# Changing a minibinder against ApaG, step by step

The target is the bacterial protein ApaG.

Target sequence: MNDRTRDDGGDYVLDIDVATRYLDEQSEPAQDRYVFAYTIRIRNDGRQPARLLGRHWRITDANGKVEEVVGDGVVGEQPWLWPGDDFTYTSGAVLGTSLGTMQGSYAMLADDGTRFRATIPAFTLAVPRTLH

Starting binder sequence: RIIVFPASASPPEVLERAREAFRALEEGETVFLEGPEAFAEVLREQEESESGESPEDRRLRRFLSLIFRVFLDLLDGDDDGKE

Predicted starting complex, target first:
Amino acid sequence: MNDRTRDDGGDYVLDIDVATRYLDEQSEPAQDRYVFAYTIRIRNDGRQPARLLGRHWRITDANGKVEEVVGDGVVGEQPWLWPGDDFTYTSGAVLGTSLGTMQGSYAMLADDGTRFRATIPAFTLAVPRTLH
Amino acid sequence: RIIVFPASASPPEVLERAREAFRALEEGETVFLEGPEAFAEVLREQEESESGESPEDRRLRRFLSLIFRVFLDLLDGDDDGKE
């Protein structure tokens, strides 16, 4: 991003943490159904208030199949995040393989009219151990 | 495909969204499910209407029960009450 110039990370910065969990009781591996939960915390570490407009996900399964999904907002909301605010949500994902990765971005609109995308680092959805 | 269940959704709206999710899964799509609270009411209503159930309706009912348990686990994980 910005390696040696003063970073622009002061104005348009989200801190994004992801935690995942495999829901084994809700999964049916014999039917190729693997259920995961992921919880995302989004904190505005920038200097500009910004509104989350949408999200873009890229999902790659264990067979290398790639899907891309775009949606407005998150959990039915388009929250405004002032500097220092955070927003946390949990969502479920149902995959057809026991391993997959997700990555993406949030589309943001800063109070000064600047549009930017906040990258969501890739994270893994995986069964903790090999299934029977 | 992202299936959002708004917190204020009525039971019929939750059921319609659940049917959409079920069909997407049968077609091999990845499904994201959001908005947990309305499922409990839909599940109770579904349990009360057990009569003359077709095989397709039975699979849908089992799918709703599965999704309901997913959302219960998501909510319980937030309050530390369940693992």
């Amino acid at each position: 991003m910005n390696d040696r110039t003063r970073d622009d990370g002061g104005d348009y910065v989200l801190d994004i943490d992801v935690a995942t969990r495999y829901l084994d009781e809700q999964s049916e591996p014999a039917q190729d159904r693997y259920v995961f939960a992921y919880t995302i915390r989004i904190r505005n570490d920038g200097r500009q208030p910004a509104r989350l407009l949408g999200r873009h996900w890229r999902i790659t399964d264990a067979n290398g199949k790639v899907e891309e999904v775009v949606g407005d907002g998150v959990v039915g909301e388009q929250p405004w995040l002032w500097p220092g605010d955070d927003f946390t949500y949990t969502s479920g994902a149902v995959l057809g393989t026991s391993l997959g990765t997700m990555q993406g971005s949030y589309a943001m609109l800063a109070d000064d009219g600047t549009r930017f995308r906040a990258t969501i680092p890739a994270f893994t959805l995986a069964v903790p151990r090999t299934l029977h | 495909r992202i299936i959002v269940f708004p917190a204020s959704a009525s039971p019929p709206e939750v059921l319609e969204r659940a049917r959409e999710a079920f069909r997407a899964l049968e077609e091999g799509e990845t499904v994201f499910l959001e908005g947990p609270e309305a499922f409990a009411e839909v599940l109770r209503e579904q349990e009360e209407s057990e009569s003359g159930e077709s095989p397709e309706d039975r699979r849908l009912r089992r799918f709703l029960s599965l999704i309901f348990r997913v959302f219960l686990d998501l909510l319980d994980g937030d309050d530390d009450g369940k693992e």

Every structure and effect described here is computed rather than measured, with each outcome resting on how favorable the predicted interface looks.

## A binder loop and two helices

The first step is E29V, and in this model it appears to leave the binder worse at binding the target. The change trades an acidic loop residue for a small, branched hydrophobic one. Neither version has a reliable placement on ApaG, so no contact explains the drop. The starting design stays as the running best.

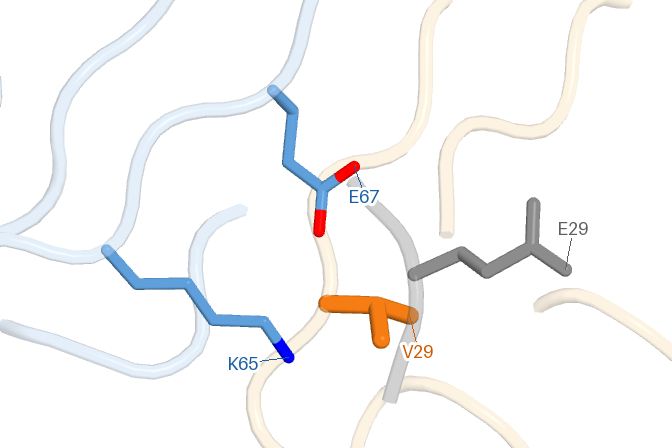
E29V is shown near target K65 and E67, with the old side chain in gray, the new one in orange and the target's residues in blue. Here and below, any dashes link polar atoms that lie close in one sampled model; some don't hold up in repeat predictions, and the text doesn't count them.

With L25K, the predicted affinity of the binder for the target falls. A positive charge replaces a hydrophobic side chain in the binder's first helix. The binding position is uncertain both before and after, which leaves the cause open. The change is dropped.

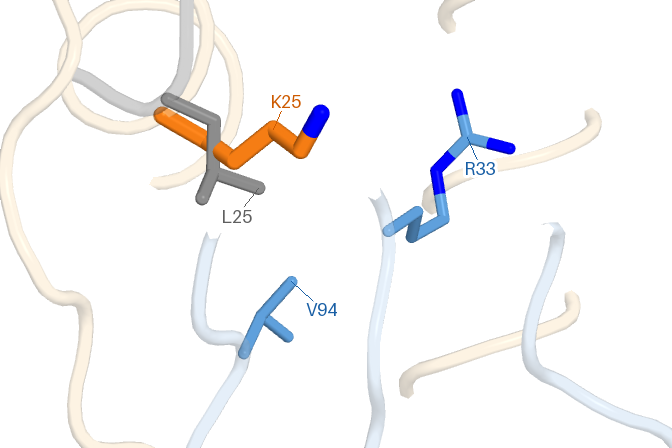
L25K is shown with target R33 and V94.

Here's what R69Q does to this binder: it keeps predicted affinity about the same. This position in the third helix loses its charge but stays polar. There is still no dependable complex to read contacts from, and the running best keeps its arginine.

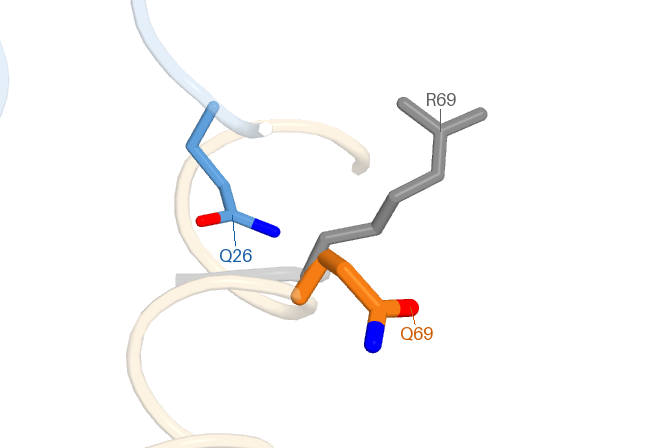
R69Q is shown with target Q26.

Following T30R, the modelled complex shows impaired binding. A short loop residue with a hydroxyl group becomes long and positively charged. With neither design docked convincingly, the loss cannot be traced to an interaction, and T30 stays.

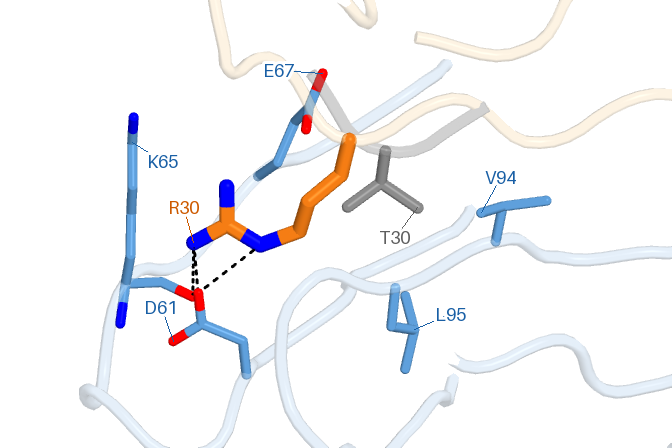
T30R is shown among target D61, K65, E67, V94 and L95.

## The second strand and its surroundings

In this model, F32L appears to leave the binder better at binding the target. The complex now takes on a well-defined arrangement, in which L32, on the binder's second strand, rests against target W57, I59, A93 and M102. Leucine is smaller than phenylalanine and lacks its rigid ring, so it may fit this hydrophobic patch more easily. This design becomes the running best, and the next steps build on it.

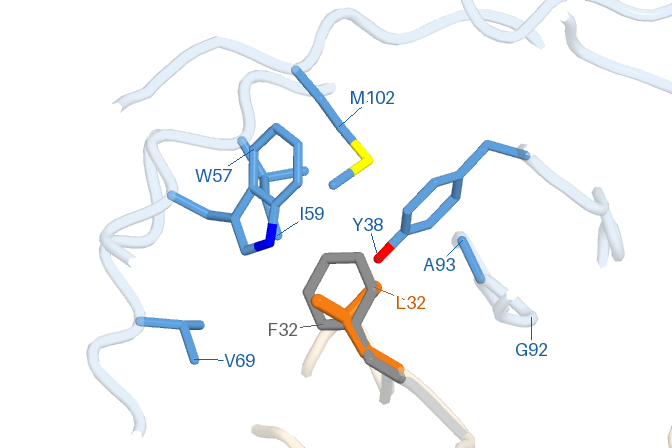
F32L is shown among target Y38, W57, I59, A93 and M102.

With E29R, predicted affinity falls. In the running best, binder E29 lies close to target E67, so reversing its charge might be expected to turn repulsion into attraction. Instead, the variant loses its clear placement. Valine also did worse here, which suggests that glutamate offers something its contacts do not reveal. E29 stays.

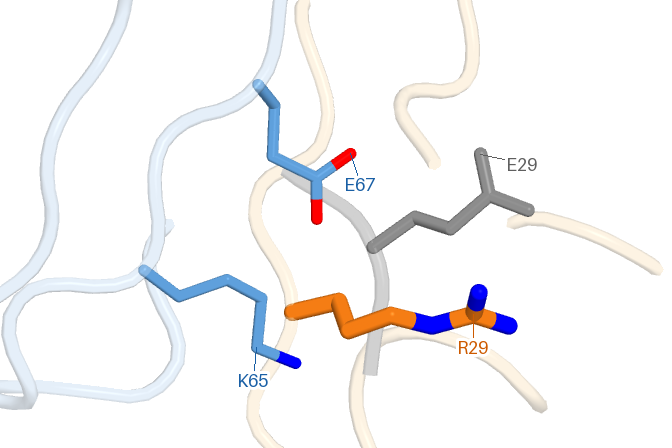
E29R is shown near target K65 and E67.

Here's what L33Y and D73T together do to this binder: they lower predicted affinity sharply. Binder L33 makes a backbone-to-backbone hydrogen bond with target G92. Binder D73, in the third helix, lies against target L23 and hydrogen-bonds to target Q26 and, through backbone, to target R21. The variant has no reliable placement. The bulkier strand residue or the lost carboxylate could be responsible, and neither change is kept.

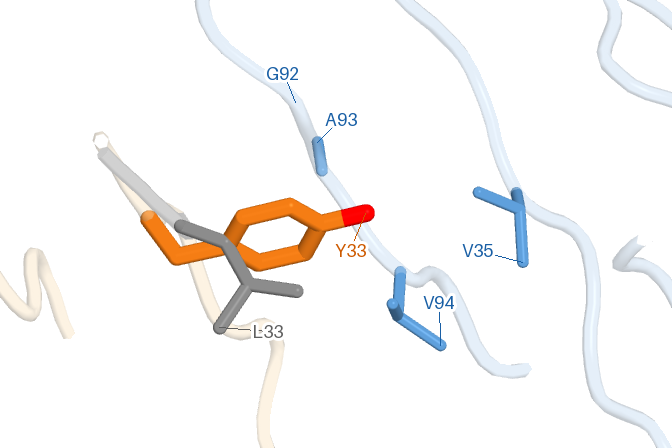
L33Y is shown with target V35, G92, A93 and V94.

Following L32A, the modelled complex shows greatly impaired binding. Alanine's lone methyl group probably cannot cover the patch that leucine fills at target W57, I59, A93 and M102, and the docking becomes uncertain. Since phenylalanine also does worse than leucine, the position seems to need a hydrophobic side chain of intermediate size. L32 stays.

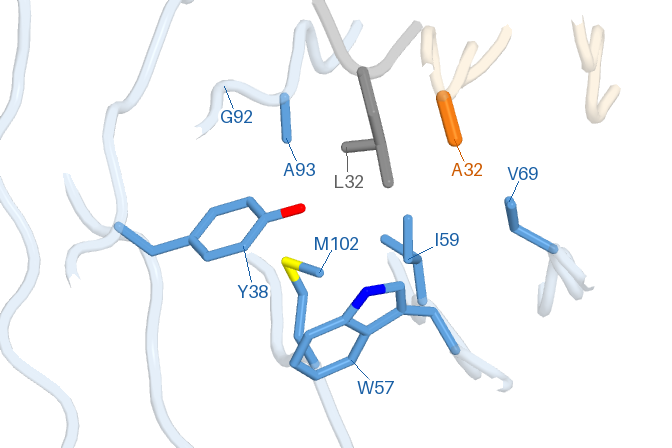
L32A is shown among target W57, I59, V69, A93 and M102.

In this model, T30Q appears to weaken binding. Binder T30 does two jobs: it nestles against target I59 and L95, and it hydrogen-bonds to target E67, with one bond involving backbone. Glutamine leaves the complex poorly defined. Like arginine earlier, it may be too long for a spot where threonine holds a methyl and a hydroxyl close to the main chain. The change is dropped.

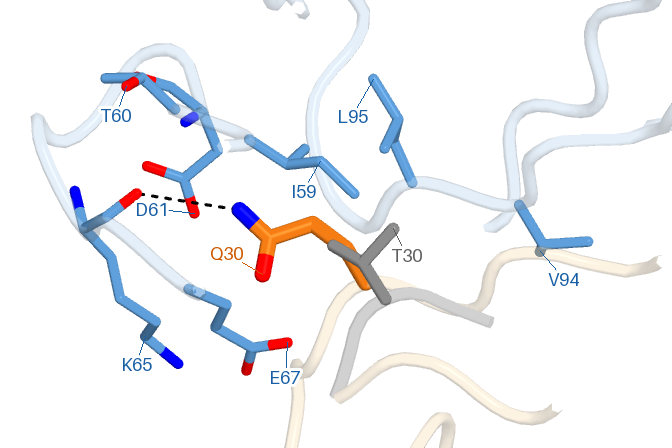
T30Q is shown among target I59, K65, E67, V94 and L95.

With E29R and G77A together, predicted affinity falls. Binder E29 again gives up its place beside target E67, while G77, a binder loop residue, only grazes target R21 to begin with. No trustworthy arrangement emerges. E29R does worse by itself too, so this step says little about alanine at 77. Both changes are discarded.

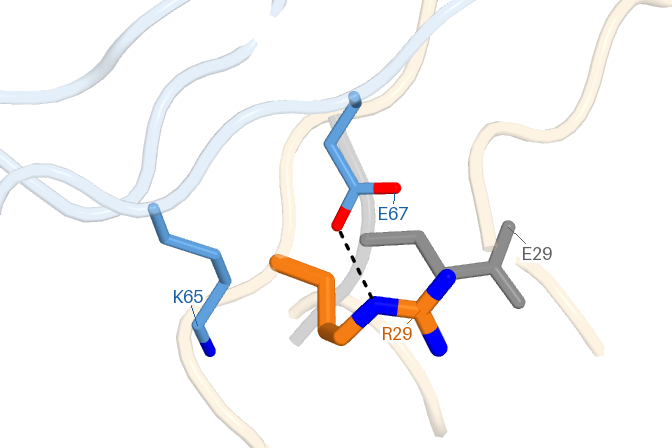
E29R, one of this step's two changes, is shown near target K65 and E67.

Here's what L25Y and E34Q do to this binder: they lower predicted affinity by a wide margin. Binder L25 leans on target V94. Binder E34, on the second strand, forms a salt bridge with target R55, hydrogen-bonds to target S91 and the backbone of target V75, and sits snugly against those last two residues. Glutamine keeps the shape but loses the charge, a plausible reason why the placement becomes uncertain, though the larger tyrosine may also contribute. The running best is unchanged.

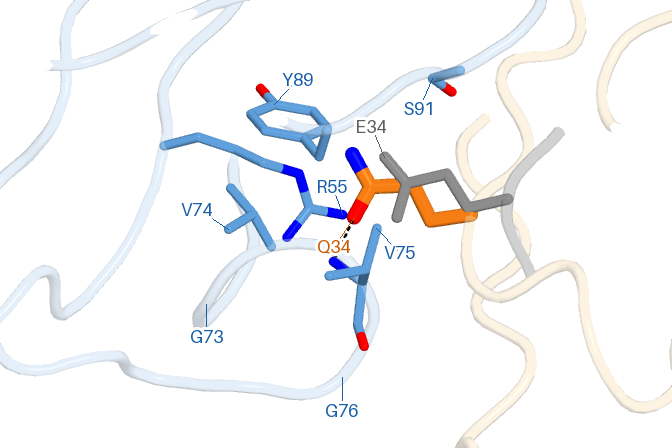
E34Q is shown with target R55, V75, G76, Y89 and S91.

Following T30S and E34K, the modelled complex shows severely impaired binding. Serine keeps a hydroxyl that could meet target E67, but has less carbon to offer target I59 and L95. Lysine puts a positive charge where glutamate paired with target R55. The variant has no settled position, and the two effects cannot be separated. Neither change is carried forward.

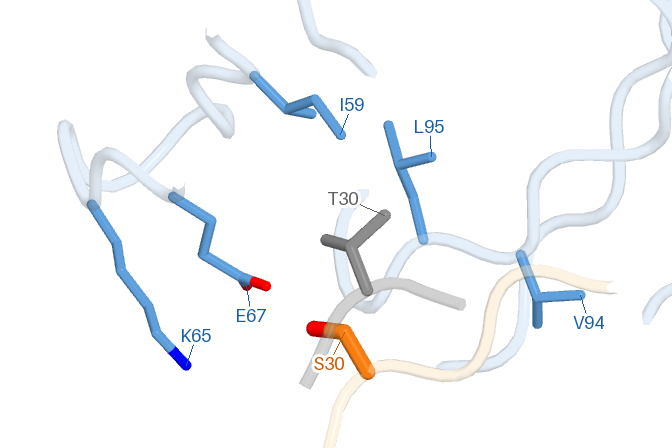
T30S is shown near target I59, E67 and L95, with the variant laid onto the earlier design's pose.

In this model, R1H and L33T appear to leave the binder much worse at binding the target. Binder R1, on the first strand, just brushes target E67 and V69, whereas L33 pairs its backbone with target G92. Threonine could make the same backbone bond, so the contacts do not explain why the docking becomes unreliable. Both original residues stay.

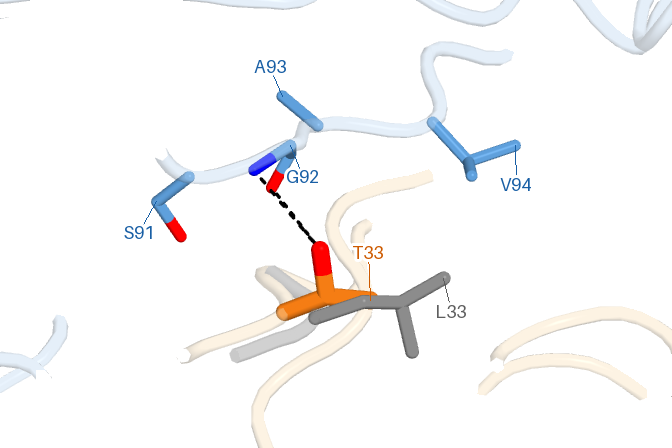
L33T is shown with target S91, G92, A93 and V94.

With G28L and L33V, predicted affinity falls steeply. Binder G28 makes a backbone hydrogen bond to target K65 from the loop ahead of the strand. Glycine allows bends that leucine resists, so the loop may be distorted. Valine normally suits strands, but its effect on the pairing with target G92 is not tested alone. The complex is left ill-defined, and the pair is dropped.

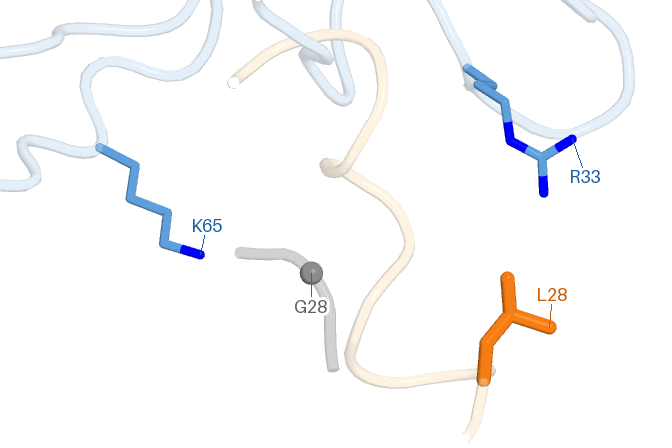
G28L is shown near target R33 and K65, with the variant laid onto the earlier design's pose.

## The polar site around target R55

Here's what E34H does to this binder: it lowers predicted affinity greatly. This step isolates position 34, and the variant has no dependable placement. Histidine can form hydrogen bonds, but it lacks the negative charge that pairs with target R55, and its ring may not reach target S91 and V75 in the same way. E34 stays.

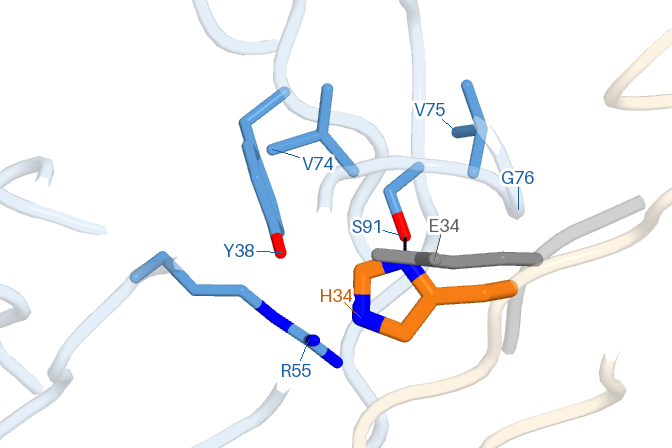
E34H is shown with target Y38, R55, V75 and S91.

Following E34L, the modelled complex again shows greatly impaired binding, and its arrangement is uncertain. Leucine could in principle lie against target V75, but its side chain makes neither salt bridges nor hydrogen bonds. All four replacements tried at 34 remove the carboxylate, which points to that group as the likely anchor. The running best keeps its glutamate.

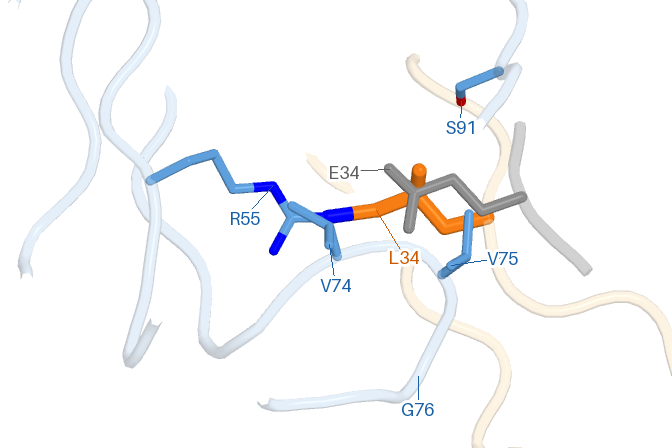
E34L is shown with target R55, V74, V75 and S91.

## The helices, loop and strand

In this model, E37P and L66M appear to leave the binder much better at binding the target. Position 37, in the second helix, has no consistent target contact as either residue, though proline might stiffen the backbone just past the strand. In the third helix, L66 touches target Q26 and R33, while M66 keeps only Q26.

The neighboring contacts shift as well. Binder I67 now meets target Q26 and V35, binder V70 moves from those two residues to target L23, and binder R69 leaves target Q26. The helix seems to settle into a better fit, perhaps helped by methionine's flexibility, but neither change can take the credit alone. Both join F32L in the new running best.

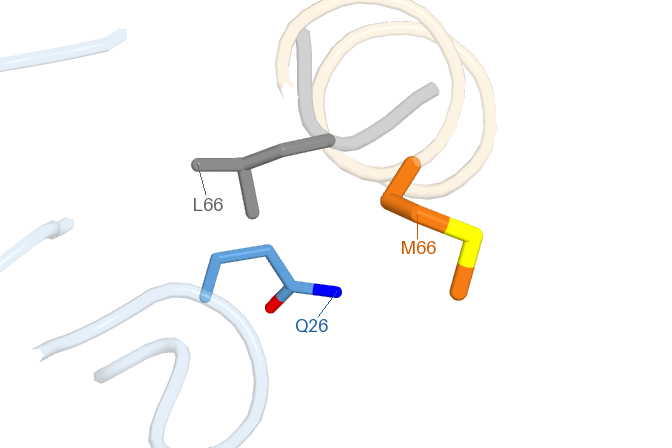
L66M is shown with target Q26, with the old binder laid onto the new pose.

With E29Q and L33R, predicted affinity falls sharply. Glutamine removes the like charge beside target E67. Arginine replaces a leucine that, in this running best, both pairs with target G92 and rests on target V94. A charged side chain may suit that hydrophobic neighbor poorly, but earlier replacements of E29 also did worse, so either change could account for the loss of a clear placement. Neither is kept.

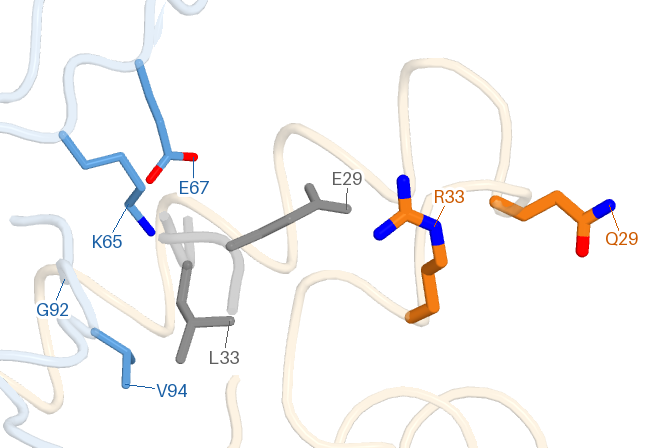
E29Q and L33R are shown with target K65, E67, G92 and V94, with the variant laid onto the earlier design's pose.

## The complex as a whole

The best design overall carries F32L, E37P and L66M. It is predicted to bind far better than the starting design, and its modelled interface is well defined.

Final binder sequence: RIIVFPASASPPEVLERAREAFRALEEGETVLLEGPPAFAEVLREQEESESGESPEDRRLRRFLSMIFRVFLDLLDGDDDGKE

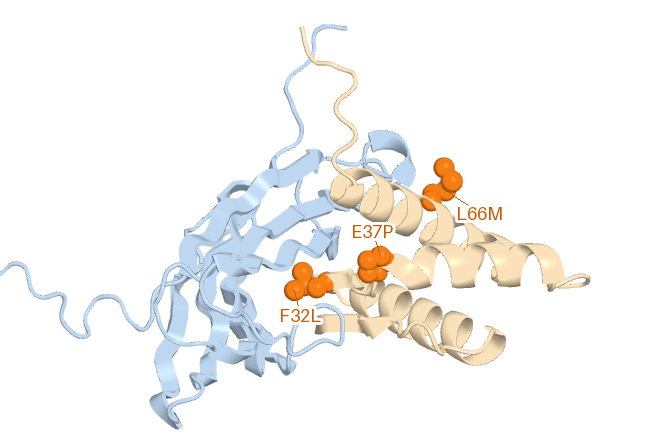
The whole final complex is shown with the target in pale blue, the binder in pale orange and the side chains that differ from the start as orange spheres.

## What ApaG wants from a binder

The predictions favor a binder strand that pairs with the target's own, with backbone hydrogen bonds from binder V31 to target V94 and from binder L33 to target G92. Position 32 does best with a medium-sized hydrophobic side chain, leucine, against target W57, I59, A93 and M102. Position 34 calls for glutamate, whose carboxylate engages target R55, S91 and the backbone of V75. In the preceding loop, compact T30 serves both target E67 and the hydrophobic pair I59 and L95.

The third helix supplies a second, largely hydrophobic surface. Binder M66 and I67 meet target Q26, binder V70 meets target L23, and binder F71 lies across target A37 and T90 to G92. Methionine at 66 is favored together with proline at 37, although their separate contributions are unknown.

The predictions argue against phenylalanine or alanine at 32, long side chains at 30 and losing the negative charge at 34. They also discourage replacing E29, despite the like charge nearby, or putting lysine at 25. Keeping G28 and L33 is prudent, though the evidence for those two comes only from paired changes.